Designing a minibinder for pyridoxamine 5'-phosphate oxidase

Target, pyridoxamine 5'-phosphate oxidase from Cyclobacteriaceae: MLFNENESLSEIWQAVVHELHRGALDPKHPFRFANLGTIGKYGPEVRTVVIRSIGKNFEFHCFTDYRSEKVADLTASPIGTLHFYHSQKRVQIRIKAEVEIHHQDAVAKHFWKKVPNEAQNAYTSTLAPGTPISDPESGFDWAEKTDDQFFTVLKFIPQSIEALQLNGLRHLRILFSKKESWEGQWLVP

Starting binder, 91 residues: GVSEEAIQEAIEALADKYDLSEETVQKLADLVKQAVKEAKSEDDMKDRLEELVAQNFELPQALAIYEFFYEYLYKKYGIGEEYDKYNWGLN

A model of the two together, with the target as the first chain:
């Protein structure tokens, strides 16, 4: 369990923030991966993203390809939900965020320097993500010289964080909101 | 794996970098010693260390300790990091 009902809302806030930061640092932590929900052209869309860092202002950074559908969705509607689940602690975290798209700007260039050379191919495919192909090998064509032309940083600015913990038969649900200075509010599970 | 001596050395380096009190250093050293003795694998050791930090340190200090673990201790002793396993292709 991540928290219990006898803790103050301030203590629970700290436990949630601790765990999110562990996910941003530990490549094996369950909170390293989030399901990102976006508003698509034809309805809701969701996919897994990797939390690469959490900044000093509590902003979350994910890396993506500028040509991806999630970038198109966020260009049209710059609101996203990051969904996390920790199976051992049995806790779900949902973060509603405003999203900034950083491409070929100072933020993108700063983070590109931190991408290992062997990982740069993830952002240099000659075909855009989601392009139909006749066989899998057609999708493994990378630019001869790596560059950052499609590398994109999604910067998530949290507006609210909801924690739902499965707690035997007595589940616990809390909403933390930026409007309330991250003070918590117990909710019905 | 990582020996108890290697972890103790790293805690002393952390203490110097962040100007930690002797009381804080001793508390962390005792917690680390316990975690190393009880751990069943390197991954188990990491989880135990980080849970103990979460339980015994306030957020600003705890975050510095986590970053030191990942940027220095775990890298220096080859603990648990292969970027290939985390699939940089999630775009």
């Amino acid at each position: 369990m991540l928290f219990n009902e006898n803790e103050s809302l301030s203590e629970i806030w700290q436990a949630v923030v601790h765990e999110l930061h562990r996910g941003a640092l530990d490549p094996k932590h369950p909170f390293r991966f989030a399901n990102l929900g976006t508003i698509g052209k034809y309805g809701p869309e969701v996919r897994t993203v990797v939390i690469r860092s959490i900044g000093k202002n509590f902003e979350f950074h994910c890396f993506t390809d500028y040509r991806s559908e999630k970038v198109a969705d966020l260009t049209a509607s710059p609101i996203g939900t990051l969904h996390f689940y920790h199976s051992q602690k049995r806790v779900q975290i949902r973060i509603k965020a405003e999203v900034e798209i950083h491409h070929q700007d100072a933020v993108a260039k700063h983070f590109w320097k931190k991408v290992p050379n062997e990982a740069q191919n993830a952002y240099t495919s000659t075909l855009a993500p989601g392009t139909p192909i006749s066989d899998p090998e057609s999708g493994f064509d990378w630019a001869e010289k790596t560059d950052d032309q499609f590398f994109t940083v999604l910067k998530f600015i949290p507006q609210s964080i909801e924690a739902l913990q499965l707690n035997g038969l007595r589940h616990l649900r809390i909403l933390f909101s930026k409007k309330e200075s991250w003070e918590g509010q117990w909710l019905v599970p | 794996g990582v020996s108890e001596e290697a972890i103790q050395e790293a805690i002393e380096a952390l203490a110097d970098k962040y100007d930690l009190s002797e009381e804080t250093v001793q508390k962390l050293a005792d917690l680390v010693k316990q975690a190393v003795k009880e751990a069943k694998s390197e991954d188990d050791m990491k989880d135990r260390l980080e849970e103990l930090v979460a339980q015994n340190f306030e957020l600003p200090q705890a975050l510095a300790i986590y970053e030191f673990f990942y940027e220095y201790l775990y890298k220096k002793y080859g603990i648990g990091e292969e970027y290939d396993k985390y699939n940089w292709g999630l775009n």

The binder's third and fourth helices meet a target stretch bearing H18, H21, R22, L25 and D26, while its tail reaches a patch around target F33, R52, F63 and Y123. Every structure and binding outcome here is computed; nothing is measured. Each mutant is compared with the parent, the best design so far.

1. Problem: Binder Y70 touches target L25 and hydrogen-bonds to D26, W88 lies against target R52, F63 and P116, and G89 has no steady partner. Is Y70->F/W88->Y/G89->Y likely to strengthen binding? Solution: No, it is predicted to weaken it. The mutant cannot be placed reliably on the target, so no single swap can be blamed.

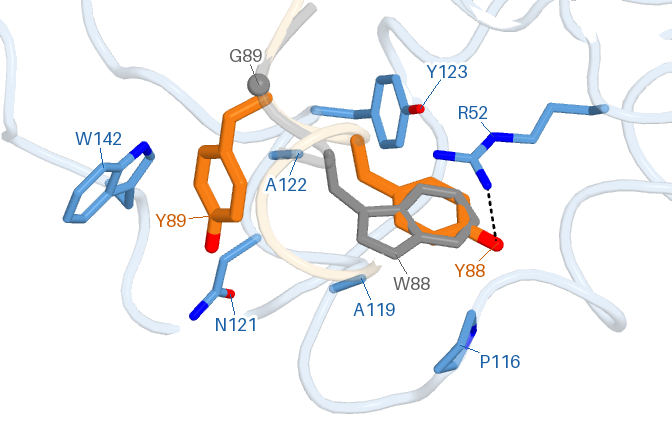
W88->Y/G89->Y near target R52, Y123 and W142, with old side chains gray, new ones orange and target residues blue. These views use one predicted model apiece and draw its polar contacts as dashes; a bond that most other predictions lack is treated as absent in the text.

2. Problem: Binder F57 and E58 graze target H18 and Q14 respectively, and Y70 hydrogen-bonds to target D26. Consider F57->I/E58->P/Y70->H. Does it raise, lower, or preserve binding? Solution: It lowers predicted binding and leaves the pose uncertain. Proline may distort the loop, or histidine may cover target L25 less well.

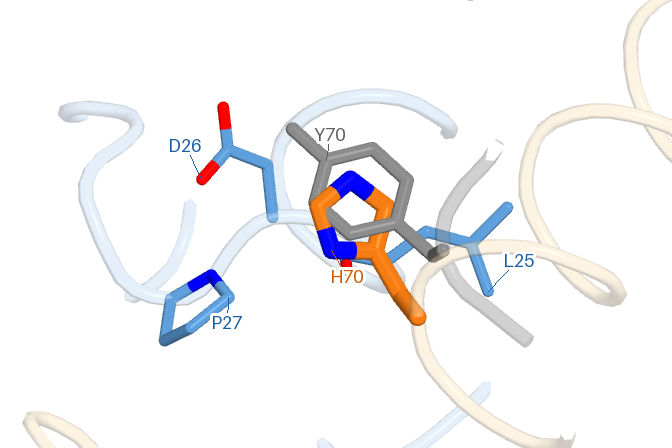
Y70->H beside target L25, D26 and P27.

3. Problem: Binder K46 forms a salt bridge with target D26, E51 pairs with target R22 and K89, and Y66 hydrogen-bonds to target H18. Is binding gained or reduced with K46->N/E51->Q/Y66->N? Solution: Reduced, in the prediction. No dependable pose emerges, plausibly because neutral amides cannot replace the charge pairs.

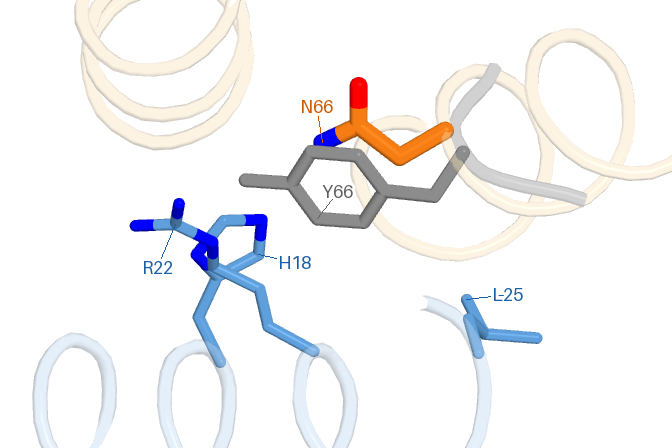
Y66->N beside target H18, R22 and L25.

4. Problem: Binder E51 bridges to target R22 and K89 near the like-charged E19, and A54 rests on target H18. Does E51->I/A54->Y reduce affinity? Solution: Yes, predicted affinity falls sharply, and the placement is unclear. Losing the bridges and crowding a ring into alanine's space may outweigh any relief from repulsion.

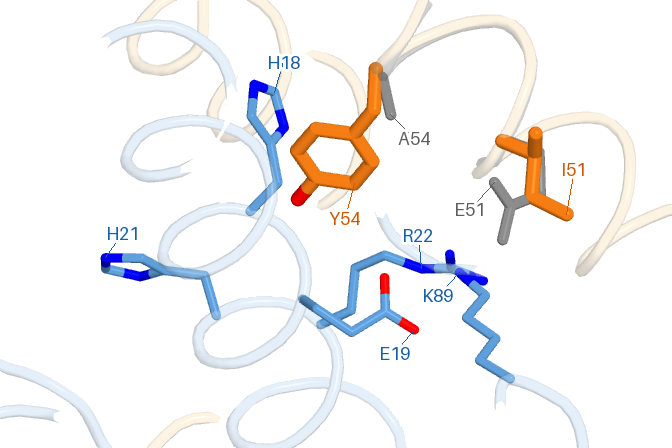
E51->I/A54->Y overlaid on the parent's pose, near target H18, E19, R22 and K89.

5. Problem: Binder Y66 contacts target H18 and R22, Y70 meets target L25 and D26, and W88 occupies the patch around target F63. Is binding diminished in the Y66->D/Y70->F/W88->Y mutant? Solution: No; predicted binding is enhanced, and this becomes the parent. D66 keeps the hydrogen bond to target H18, F70 also reaches target P27, and Y88 adds a hydrogen bond to target R52 and packing on Y123. Binder D47 loses its bridge to target R22. Tyrosine may fit by offering both a ring and a hydroxyl, but both aromatic swaps also appear in mutant 1, so context seems to matter.

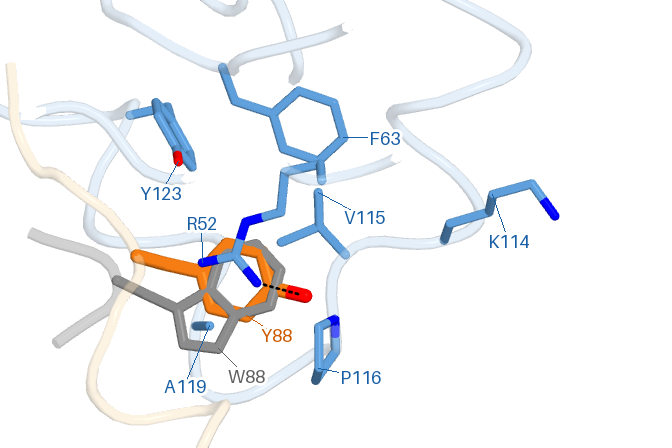
W88->Y among target R52, F63, P116 and Y123.

6. Problem: Binder E4 has no steady contact, A62 brushes target H18, and Y83 leans on target K28. Is E4->P/A62->K/Y83->D likely to strengthen binding? Solution: Yes, the prediction favors it, and all three swaps carry forward. The new side chains make little or no contact, leaving the gain without a direct explanation. Elsewhere, binder D16 and K17 engage target K56 and I54, while binder D43 and K46 lose salt bridges.

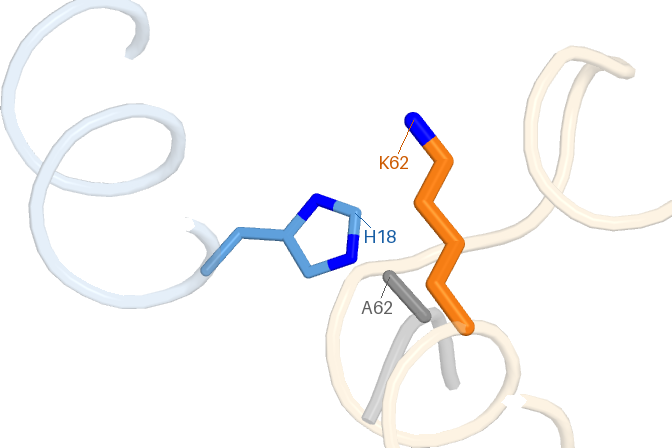
A62->K beside target H18.

7. Problem: Binder E50 pairs with target R22, F70 covers target R22, L25 and D26, and L90 touches target F33, T48 and V50. Consider E50->I/F70->Y/L90->R. Does it raise, lower, or preserve binding? Solution: It greatly lowers modelled binding, with no trustworthy pose. Removing a salt bridge and putting a charge on a largely nonpolar patch are both plausible causes.

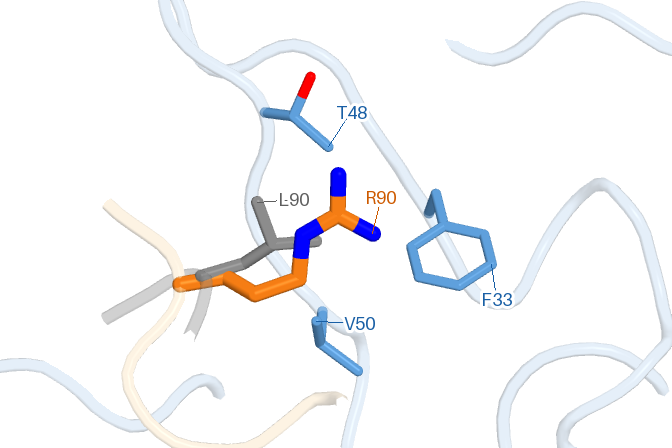
L90->R near target F33, T48 and V50.

8. Problem: Binder F70 covers target R22, L25 and D26, E82 has no steady partner, and Y88 nestles among target R52, F63 and Y123. Is binding gained or reduced with F70->M/E82->Y/Y88->K? Solution: Greatly reduced, by prediction. The binder shifts, M70 misses target R22, Y82 finds no partner, and K88 touches only target A122. Flexible chains probably replace the two broad rings poorly.

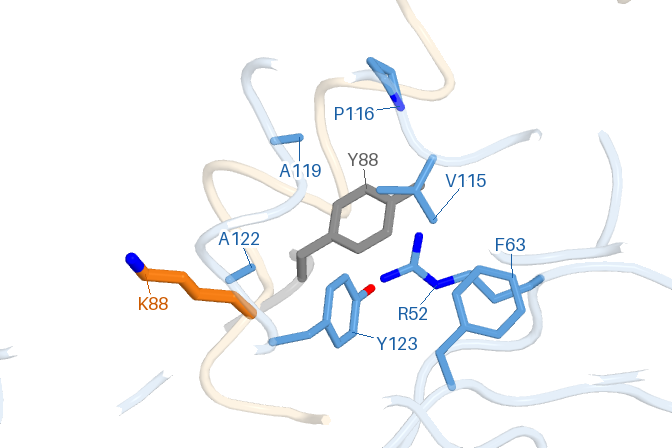
Y88->K near target R52, F63, A122 and Y123.

9. Problem: Binder E82 makes no lasting contact, K85 skims target E118 and A119, and N87 rests on target F33. Does E82->A/K85->F/N87->I reduce affinity? Solution: Yes, it reduces computed affinity. F85 meets target E118, and I87 adds contact with target V50 and a backbone hydrogen bond to R52. Binder L90 loses target F33, but the contacts, mostly gains, do not explain the decline.

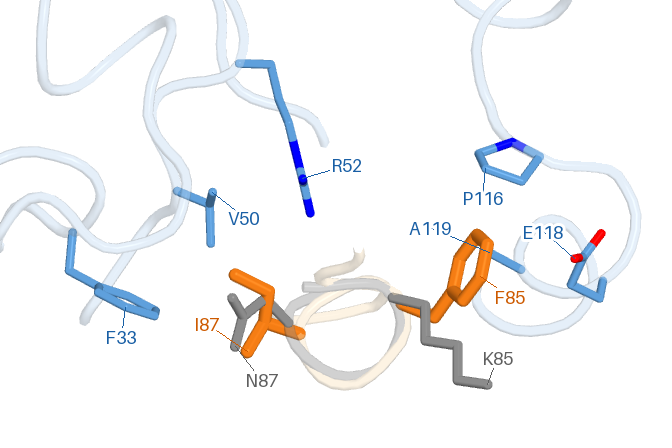
K85->F/N87->I near target F33, V50, R52 and E118.

10. Problem: Binder L63 lies against target H18 and H21, and D84 forms salt bridges with target R32 and R52. Is binding diminished in the L63->E/D84->G mutant? Solution: Yes, predicted binding is much diminished, and the pose is unresolved. Glutamate may suit leucine's packing site poorly, while glycine removes the bridging charge and may loosen the helix.

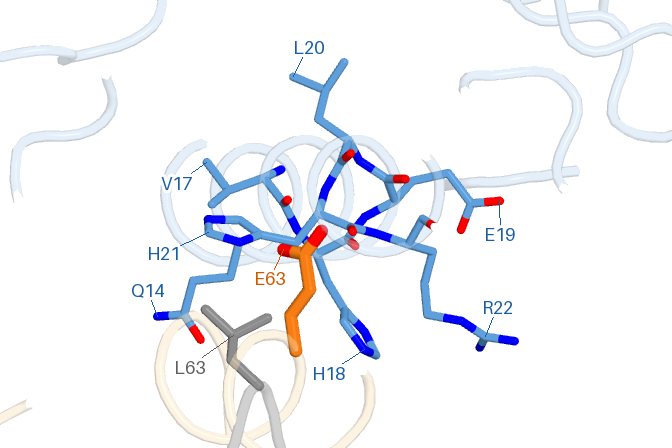
L63->E overlaid on the parent's pose, near target V17, H18 and H21.

11. Problem: Binder K62 grazes target H18, and N87 touches target F33. Is K62->E/N87->H likely to strengthen binding? Solution: No, it is expected to weaken it severely. No reliable pose results, and these modest contacts do not explain so large a drop.

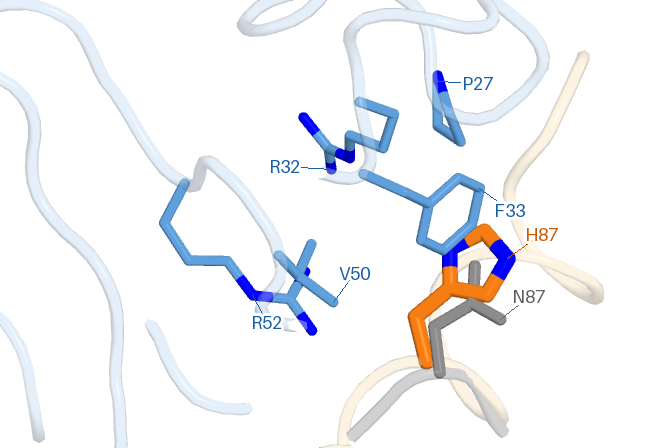
N87->H near target R32, F33, V50 and R52.

12. Problem: Neither binder I7 nor G89 steadily touches the target. Consider I7->E/G89->Y. Does it raise, lower, or preserve binding? Solution: It greatly raises predicted binding, giving a new parent. Y89 settles against target N121, A122 and W142, while E7 makes no steady contact. Binder E42, K46 and D66 gain salt bridges to target K28, D26 and R22 respectively. The added ring plausibly helps, but it is not tested alone, and its presence in mutant 1 suggests that any benefit depends on the surrounding sequence.

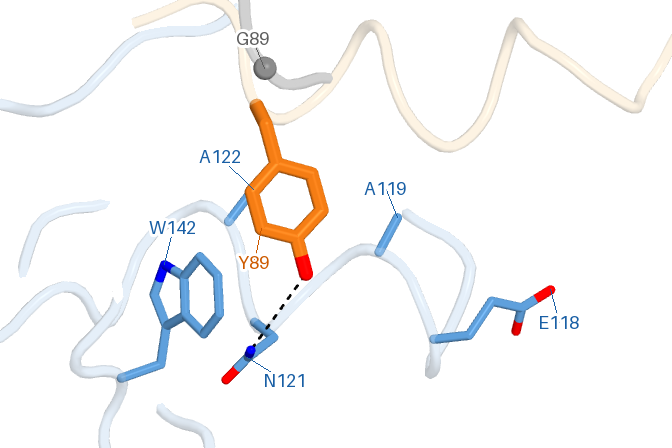
G89->Y beside target N121, A122 and W142.

13. Problem: Binder E42 and E50 pair with target K28 and R22, and L90 touches target T48. Is binding gained or reduced with E42->I/E50->R/L90->R? Solution: Predicted binding is sharply reduced, with no clear placement. Both acids disappear, R50 may repel target R22, and R90 may again be too polar for its site.

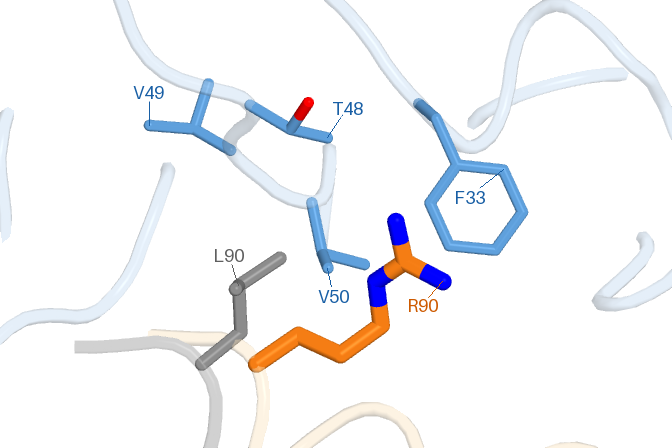
L90->R near target F33, T48, V49 and V50.

14. Problem: Binder L59 contacts target Q14 and V17, F70 covers target R22, L25 and D26, and Y89 meets target N121, A122 and W142. Does L59->H/F70->K/Y89->I reduce affinity? Solution: Yes, modelled affinity drops steeply, and the pose is uncertain. Three packing residues change together, and the new lysine may also repel target R22.

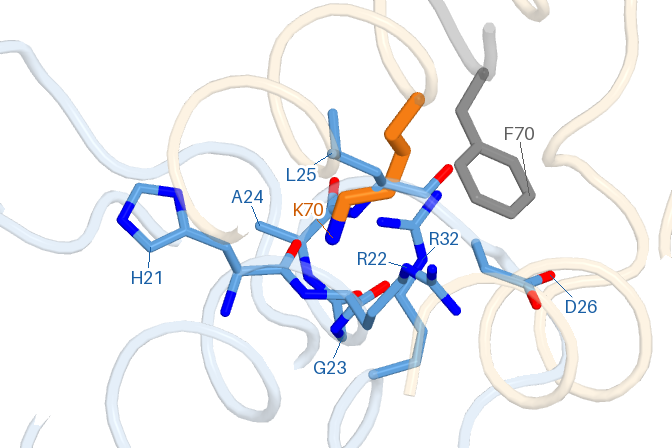
F70->K overlaid on the parent's pose, near target R22, L25 and D26.

15. Problem: Binder L49 brushes target R22, E58 has no steady partner, and L90 rests on target T48. Is binding diminished in the L49->G/E58->S/L90->I mutant? Solution: Yes, heavily diminished in the prediction. G49 and S58 make no lasting contact, I90 only skims its patch, and binder D16 and K17 lose their bonds to target K56 and I54. Glycine may destabilize the third helix, and isoleucine's branching may fit less well than leucine's.

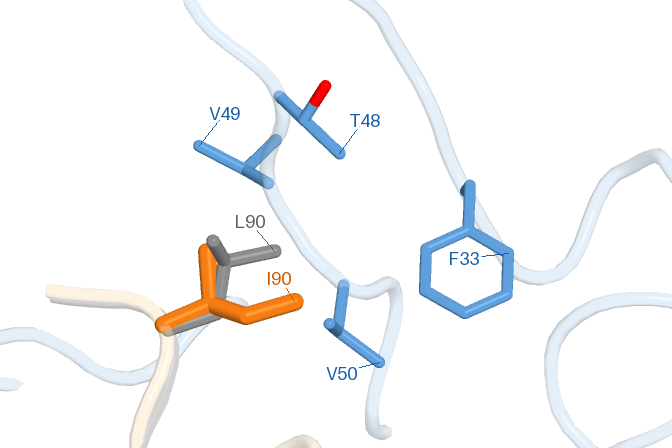
L90->I near target F33, T48 and V50.

The best design is mutant 12, predicted to bind far better than the start. It carries E4->P/I7->E/A62->K/Y66->D/Y70->F/Y83->D/W88->Y/G89->Y.

Final sequence: GVSPEAEQEAIEALADKYDLSEETVQKLADLVKQAVKEAKSEDDMKDRLEELVAQNFELPQKLAIDEFFFEYLYKKYGIGEEDDKYNYYLN

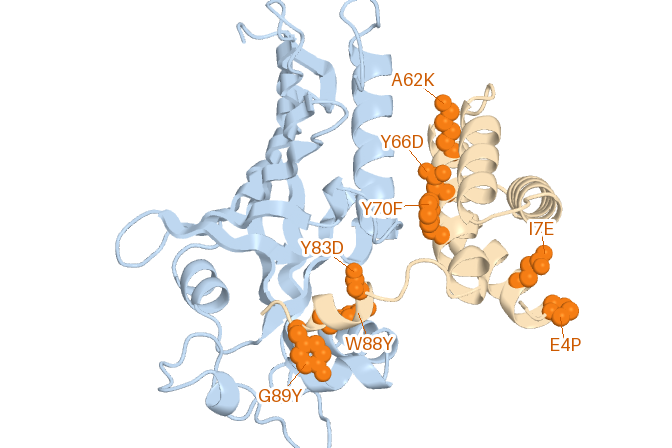
The final complex, with the target pale blue, the binder pale orange and side chains that differ from the start as orange spheres.

What does this target want? The predictions favor aromatic rings near the binder's tail: tyrosine at 88 to lie against target F63 and Y123 and hydrogen-bond to R52, and tyrosine at 89 to reach target W142. They also favor nonpolar side chains at binder 59, 63 and 70, along the target stretch from Q14 to D26, and leucine at binder 90.

Around this packing, the favored design matches charges. Binder E42, E50, D66 and D84 face target K28, R22, R32 and R52, binder D16 and D19 face target K56, and binder K46 pairs with target D26.

The predictions disfavor mutants that put charges at binder 63, 70, 88 or 90, strip away bridging acids, replace N87 with isoleucine or histidine, or introduce glycine into helices. Because every mutant combines swaps, these preferences are inferences, and a swap that appears in a weaker prediction can still belong to a stronger one in another setting.